Supplementary Note: Sequential point mutations in a 91-residue minibinder against a DinB family protein

The target is a DinB family protein from Bacillaceae, and the sequence used may be a single domain of it. Nothing here was tested at the bench: the structures are computed, and every effect on binding is a model's prediction.

Target sequence: MTKTEIIQRYVRFNQWVQSLESLSDDEWLSPIKPGKWSIAEIIAHLTYWDRYFLKERYPKIKAGARLPRSIDVHVMNQRASLYAKNGVSKKEIIKEFLETRDLMIKAIHSRTEEELDATFYDRGYPDTLRKCLISFCEHDRHHKHQIEDSLQKTPEVEEMN

Starting design: MPSMLYPYLLLEILRGAAKADPAYAAAAREFRRAIEADDFERMREVRETYALVSDGRRLSLTTVFYGLMGHPSVTPEEQRIVERIVRRYLG

Predicted complex (target, then binder):
């Protein structure tokens, strides 16, 4: 994927997240499945991970860099979940997501195609900024699927038994 | 999160599983080729196509993949199984 294609995928996903403004409070705050997160928690989770990336990993990414170990996933996800449950409005959560994604797009624009492909190391494994950005697009897709399935899921027939 | 770390860790698990059981050889080969081609769509397709059996439970490679990173889309029960898979194949 080119730099332009990656940015276009971020823009399309941002437009989809904006469309979530039309959800009822019940749809927004209810778990997508029993024992799973709500849509609010999922969007907050994406925002918290984008902010972490921009602050703690992106500035360290350059040719030959050896990145420190990433933050504990459970700590970060709990922070995002608690934030989403602490009375923050749907409008504010979506706004913060979109603002953070605008910073991501600016960060992508600030790197050349060559800089996107500079090899760095994460726990000894080779990686590039381009691959990180594409992996984030796949992660966005994963959550979009979860949310759409939850919103479009017909009631199961278990009530008949 | 996520980074190329987790695709490489999943590949190591698949290669270890294939050494113990030839039934995993296709998954390991296809996932390795997807990584070598930088083909993220193919990596996802392989994860959606194949599964790993551990402790009598069948987990999709998507579940194993997100369990490696401790992702909340994986249940606590599934997470415990993934942790045993990690100990078995990654040490």
């Amino acid at each position: 994927m080119t730099k332009t294609e990656i940015i276009q995928r971020y823009v399309r996903f941002n437009q989809w997240v904006q469309s979530l403004e039309s959800l009822s409070d019940d749809e927004w705050l209810s778990p997508i499945k029993p024992g799973k997160w709500s849509i609010a928690e999922i969007i907050a989770h994406l925002t918290y991970w984008d902010r972490y990336f921009l602050k703690e990993r992106y500035p360290k990414i350059k040719a030959g860099a050896r990145l420190p170990r990433s933050i504990d996933v459970h700590v970060m996800n709990q922070r995002a979940s608690l934030y989403a449950k602490n009375g923050v409005s749907k409008k504010e959560i979506i706004k913060e997501f979109l603002e953070t994604r605008d910073l991501m797009i600016k960060a992508i624009h600030s790197r050349t195609e060559e800089e996107l492909d500079a090899t760095f190391y994460d726990r000894g494994y080779p990686d590039t900024l381009r691959k990180c950005l594409i992996s984030f697009c796949e992660h966005d897709r994963h959550h979009k699927h979860q949310i759409e399935d939850s919103l479009q899921k017909t009631p199961e027939v278990e009530e008949m038994n | 999160m996520p980074s190329m770390l987790y695709p490489y860790l999943l590949l190591e698990i698949l290669r270890g599983a294939a050494k113990a059981d030839p039934a995993y050889a296709a998954a390991a080969r296809e996932f390795r080729r997807a990584i070598e081609a930088d083909d993220f769509e193919r990596m996802r397709e392989v994860r959606e196509t194949y599964a790993l059996v551990s402790d009598g439970r069948r987990l999709s490679l998507t579940t194993v993949f997100y369990g490696l990173m401790g992702h909340p889309s994986v249940t606590p029960e599934e997470q415990r199984i993934v942790e045993r898979i990690v100990r078995r194949y990654l040490g």

The starting design is a small, mostly helical protein that meets the target at two main patches. At the first, the binder's N-terminus and helix 1 lie along target residues R123, Y125, P126 and D127. Binder L5, Y8, L9 and E12 all touch target Y125, with E12 also hydrogen-bonding to it, while the backbone of binder M4 hydrogen-bonds to target D127. M1, at the tip of the chain, rests on target W49. At the second patch, binder helices 3 and 4 and the loop after helix 4 face a target helix rich in charge and histidine. Here binder D38 pairs with target K131, F40 covers target K131 and I134, and R44 pairs with target E138. Y66 lies on target H142, H71 hydrogen-bonds to target H139 and H143, P72 touches target W37, and S73 bonds to target K36 and H142. Each design below changes the parent, meaning the best design so far, and replaces it only if its predicted affinity is higher.

1. The first design carries the mutation L9Q, in helix 1. Predicted affinity is far lower, and the starting design remains the parent. In the parent, binder L9 places a greasy side chain against the ring of target Y125. With Q9 the model no longer settles on a dependable placement of the binder, so no new contacts can be read. A likely reason is that glutamine, being polar, is a poor replacement for leucine against an aromatic ring.

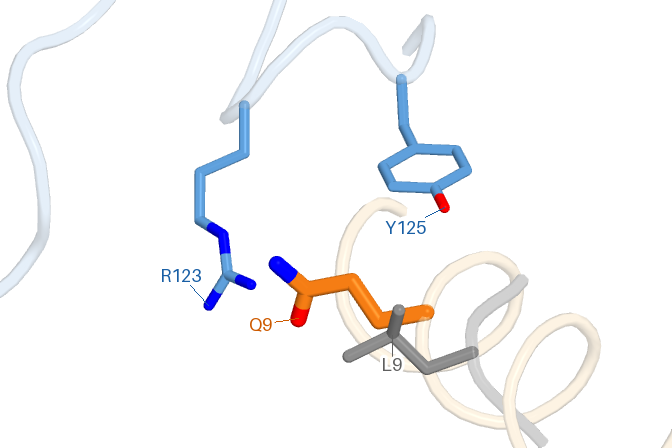
Close-up of L9Q, with the variant laid onto the earlier design's pose: old binder side chain in gray, new one in orange, and target residues R123 and Y125 in blue. The close-ups each come from a single predicted structure, whose polar contacts are dashed; the discussion ignores those that don't recur across predictions.

2. Y66F removes a single hydroxyl group from binder helix 4. Predicted affinity is about the same, and the parent stays. Y66 lies against target H142, and F66 does likewise. The aromatic ring is common to both residues, so it probably supplies most of what this position offers, with the hydroxyl adding little.

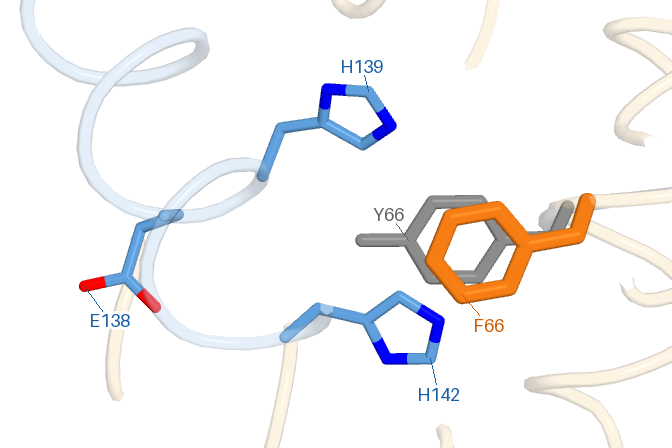
Close-up of Y66F, with target residues E138, H139 and H142.

3. P2R puts a long, positively charged side chain in the N-terminal loop. Predicted affinity is lower, and the parent is kept. P2 has no lasting contact with the target in the parent. R2 acquires several: a salt bridge with target D50, a hydrogen bond to target H139 and packing against target F136. It also comes close to target R101, which carries the same charge. That repulsion may offset part of the gain, though the contacts alone do not show why the balance is unfavorable.

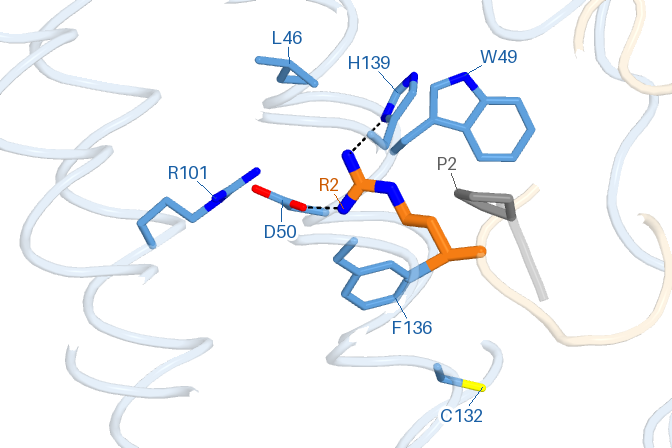
Close-up of P2R, with target residues L46, W49, D50, R101, C132, F136 and H139.

4. L5A trims a binder helix 1 side chain down to a single methyl group. Predicted affinity is higher, and the L5A design becomes the parent. L5 packs against target R123 and Y125, and the smaller A5 still reaches both. Elsewhere, binder M1 gains contact with target F136. One reading is that the smaller side chain lets the N-terminal segment settle more closely, but the contacts only hint at this.

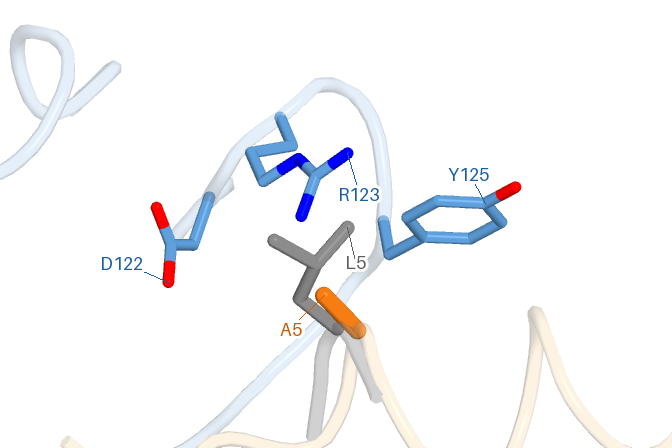
Close-up of L5A, with target residues D122, R123 and Y125.

5. A23E, in binder helix 2, is made on the parent that now carries A5. Predicted affinity is essentially unchanged, so the parent stands. Neither A23 nor E23 has a lasting contact with the target. A mutation away from the interface can be expected to matter little to binding unless it disturbs the binder's own fold, and there is no sign of that here.

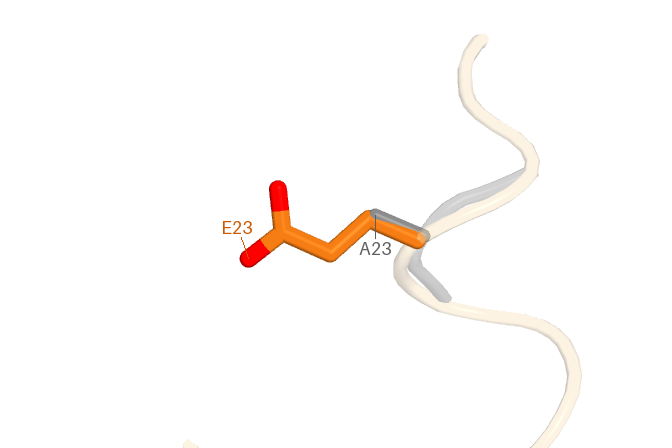
Close-up of A23E, where no target residue is close enough to be drawn.

6. A51S adds a hydroxyl group in the binder's first strand. Predicted affinity does not move appreciably, and the parent is retained. Like position 23, position 51 has no lasting contact with the target before or after the change. The small polar addition therefore has nothing on the target to act upon.

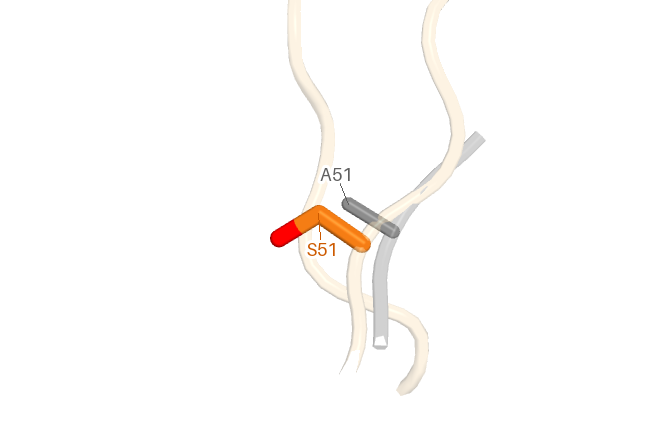
Close-up of A51S, where no target residue is close enough to be drawn.

7. L9Q is tried again, this time with A5 in the background. Predicted affinity is again far lower, and the parent is unchanged. As before, L9 packs on target Y125 in the parent, and the glutamine version gives no trustworthy placement on the target. The loss thus appears with either leucine or alanine at position 5, which fits the inference that position 9 needs a nonpolar side chain beside the tyrosine.

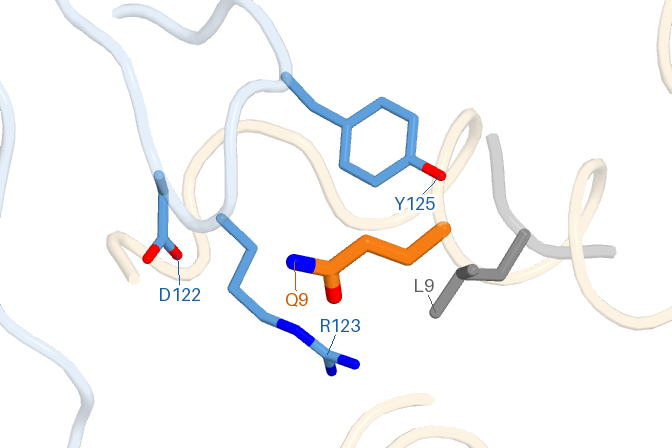
Close-up of L9Q in the newer parent, with the variant laid onto the earlier design's pose and target residues D122, R123 and Y125 drawn.

8. E48A removes a negative charge from binder helix 3. Predicted affinity stays about level, and the parent is kept. E48 makes only marginal contact with target R141, and A48 makes none that lasts. Opposite charges could attract here, but so loose an approach probably contributes little.

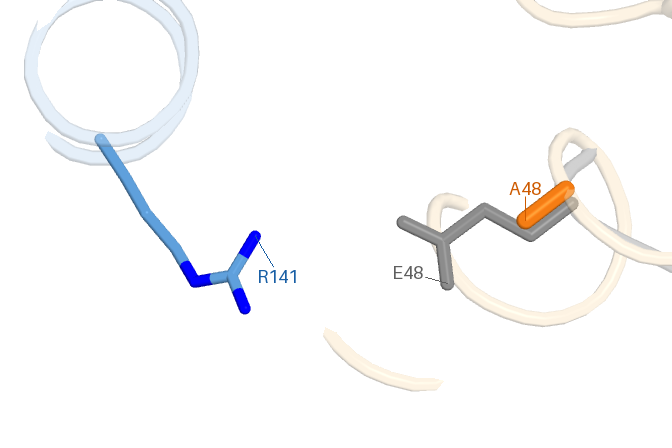
Close-up of E48A, with target residue R141.

9. M4Q exchanges a flexible, greasy side chain near the start of binder helix 1 for a polar one of similar length. Predicted affinity is lower, and the parent remains. Q4 keeps the backbone hydrogen bond to target D127 and the packing on target D127 and K131. It even adds a hydrogen bond to target S135, while binder Y6 gains one to target R123. The contact list therefore does not account for the drop; the cost of burying a polar side chain is a possible cause.

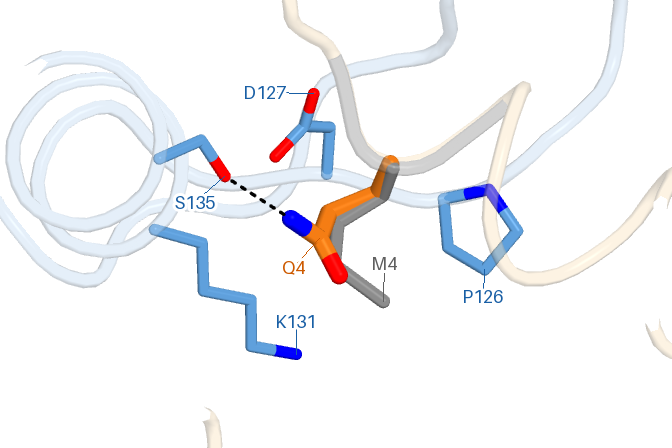
Close-up of M4Q, with target residues P126, D127, K131 and S135.

10. H71D turns a loop histidine of the binder into an acid. Predicted affinity is higher, and the parent now carries both A5 and D71. H71 hydrogen-bonds to target H139 and H143 and packs on H143. D71 keeps both hydrogen bonds but not the packing. Nearby, binder F40 gains contact with target E138, Y66 with target H139, and the backbone of G70 hydrogen-bonds to target N77. An acid plausibly suits this cluster of target histidines, since histidine can carry a positive charge.

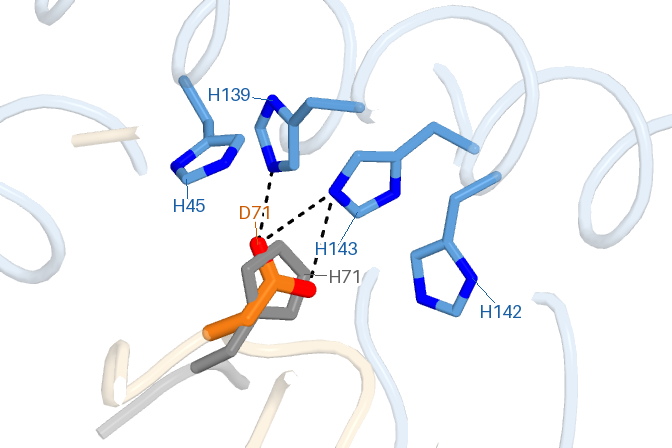
Close-up of H71D, with target residues H45, H139, H142 and H143.

11. D38G strips the side chain from a binder loop residue. Predicted affinity is about the same, and the parent holds. D38 packs on target K131 and forms a salt bridge with it; G38 has no lasting contact. Binder A5 picks up contact with target R123. Losing a salt bridge at no predicted cost suggests that this one is worth little, as can happen when charges are well exposed to water.

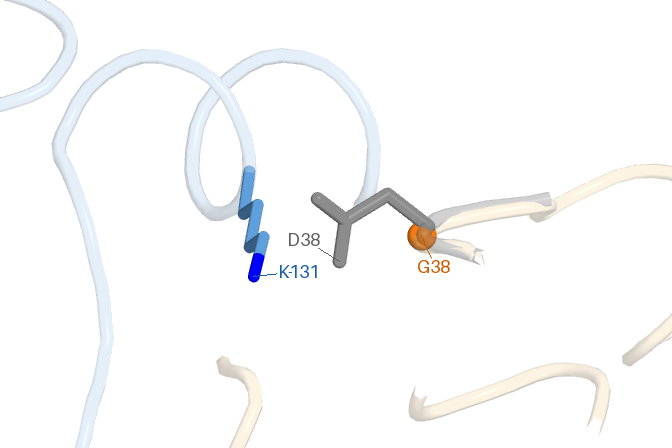
Close-up of D38G, with target residue K131.

12. Y8F takes the hydroxyl group off an aromatic residue in binder helix 1. Predicted affinity is practically unaltered, and the parent stays in place. Y8 packs on target Y125 and P126, and F8 covers the same pair. As with Y66F, the ring seems to be the useful part of the side chain.

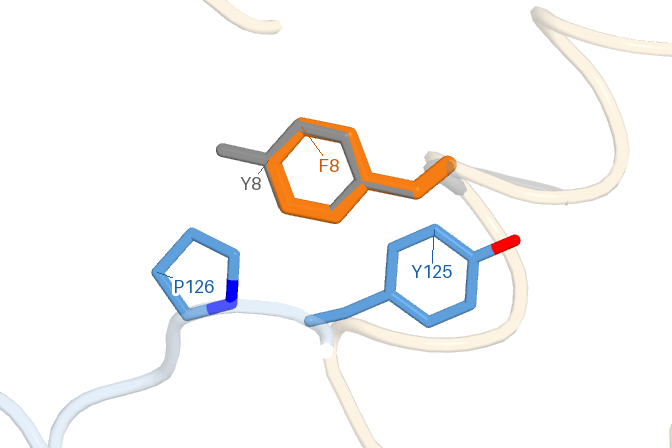
Close-up of Y8F, with target residues Y125 and P126.

13. E12V replaces a charged residue of binder helix 1 with a branched, nonpolar one. Predicted affinity is far lower, and the parent is kept. E12 both hydrogen-bonds to target Y125 and packs on it, whereas V12 has no lasting contact. Binder M1 also loses target Y52, and binder F40 loses target E138. Valine cannot form a side-chain hydrogen bond, which is the simplest explanation for the loss at this position.

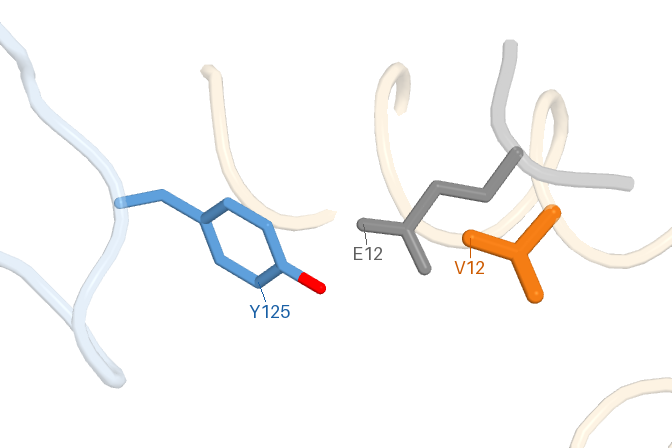
Close-up of E12V, with target residue Y125.

14. F40T swaps a large aromatic residue in binder helix 3 for a small polar one. Predicted affinity is lower, and the parent survives. F40 spreads over target K131, I134, S135 and E138, while T40 reaches only I134 and E138. Other contacts go too: binder M1 with target Y52, E12 packing on target Y125, and the salt bridge between binder D38 and target K131. Threonine is probably too small to cover the surface that phenylalanine fills.

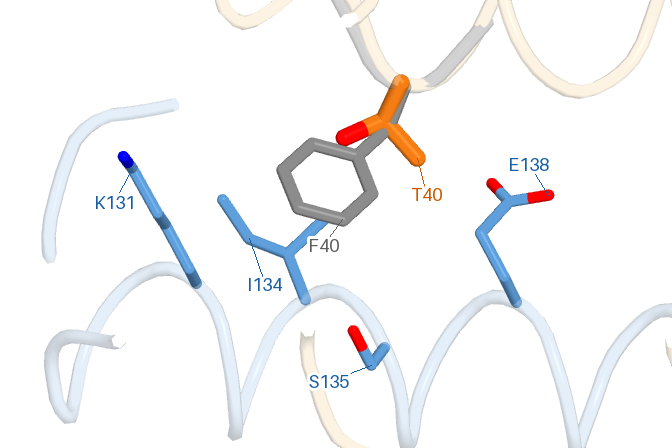
Close-up of F40T, with target residues K131, I134, S135 and E138.

15. M4D returns to position 4 with a negative charge. Predicted affinity is far lower, and the parent is not replaced. The backbone hydrogen bond shifts from target D127 to target D122, and the packing on target K131 disappears. D4 gains a hydrogen bond to target S135, and A5 touches target R123 and Y125, but M1 loses target Y52, F53 and R57. An acid close to target D127 should be repelled, which may explain why aspartate fares worse than glutamine did here.

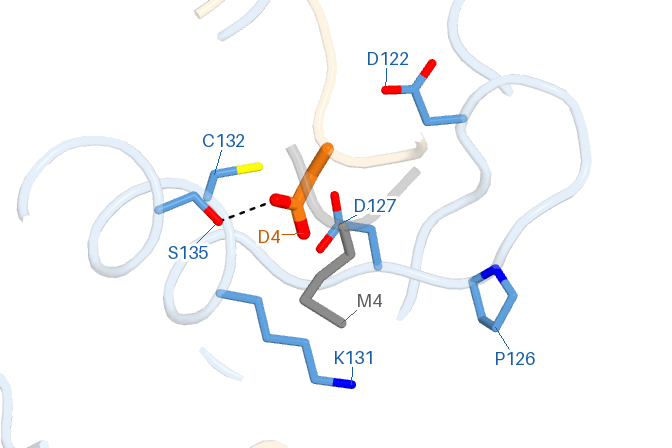
Close-up of M4D, with target residues D122, P126, D127, K131, C132 and S135.

16. S3R places a long, positive side chain in the binder's N-terminal loop. Predicted affinity is far lower, and the parent is unchanged. S3 hydrogen-bonds to target D122. R3 instead forms a salt bridge with target D127, hydrogen-bonds to target S135 and packs on target K131, C132 and S135, while P2 gains contact with target D122, R123 and Y125. In exchange, M1 leaves target W49, Y52 and F53. The bulk of arginine probably pushes the N-terminus off that aromatic patch.

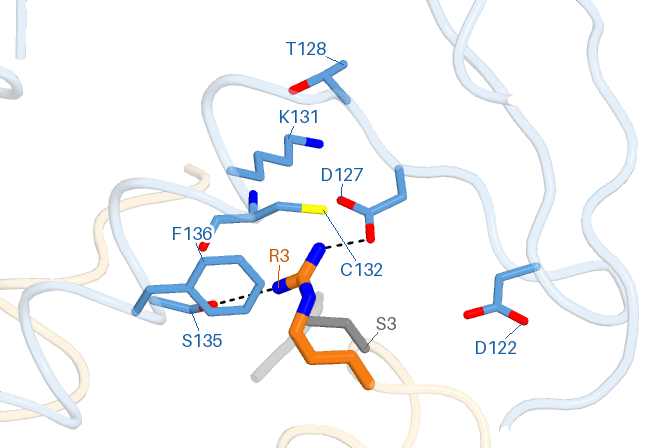
Close-up of S3R, with target residues D122, D127, T128, K131, C132, S135 and F136.

The best design overall is therefore the starting sequence with L5A/H71D. Its predicted affinity is far higher than that of the starting design, and its modelled interface is confident.

Final design: MPSMAYPYLLLEILRGAAKADPAYAAAAREFRRAIEADDFERMREVRETYALVSDGRRLSLTTVFYGLMGDPSVTPEEQRIVERIVRRYLG

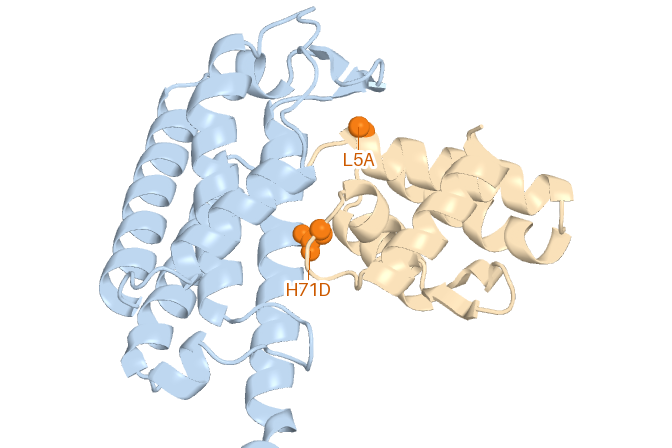
The whole final complex, with the target in pale blue, the binder in pale orange, and the side chains that differ from the start shown as orange spheres.

What this target wants, as far as the predictions show, is a binder whose helix 1 fits closely around target Y125. They favor a nonpolar residue at position 9, where glutamine fails in two backgrounds, and a hydrogen-bonding residue such as glutamate at position 12. Position 8 needs an aromatic ring, with or without its hydroxyl, and position 5 does better with small alanine than with leucine.

At the N-terminus, the predictions favor leaving M1 free to lie on the target's W49, Y52, F53, R57 and F136. Methionine is preferred at position 4 over glutamine and, more strongly, over aspartate, which sits near target D127. Arginine is unfavorable at positions 2 and 3, even though it gains a salt bridge at each.

Against the target's histidine-rich helix, the predictions favor a broad aromatic residue at position 40, an aromatic ring at position 66 and an acid at position 71, beside target H139 and H143. Not every charge pair earns its place: removing D38 or E48 changes little. Positions 23 and 51 lie away from the target, and the single mutation tried at each has no visible effect. The broader caution is that a new hydrogen bond or salt bridge does not make up for a disturbed greasy or aromatic contact, and that counting contacts alone can mislead.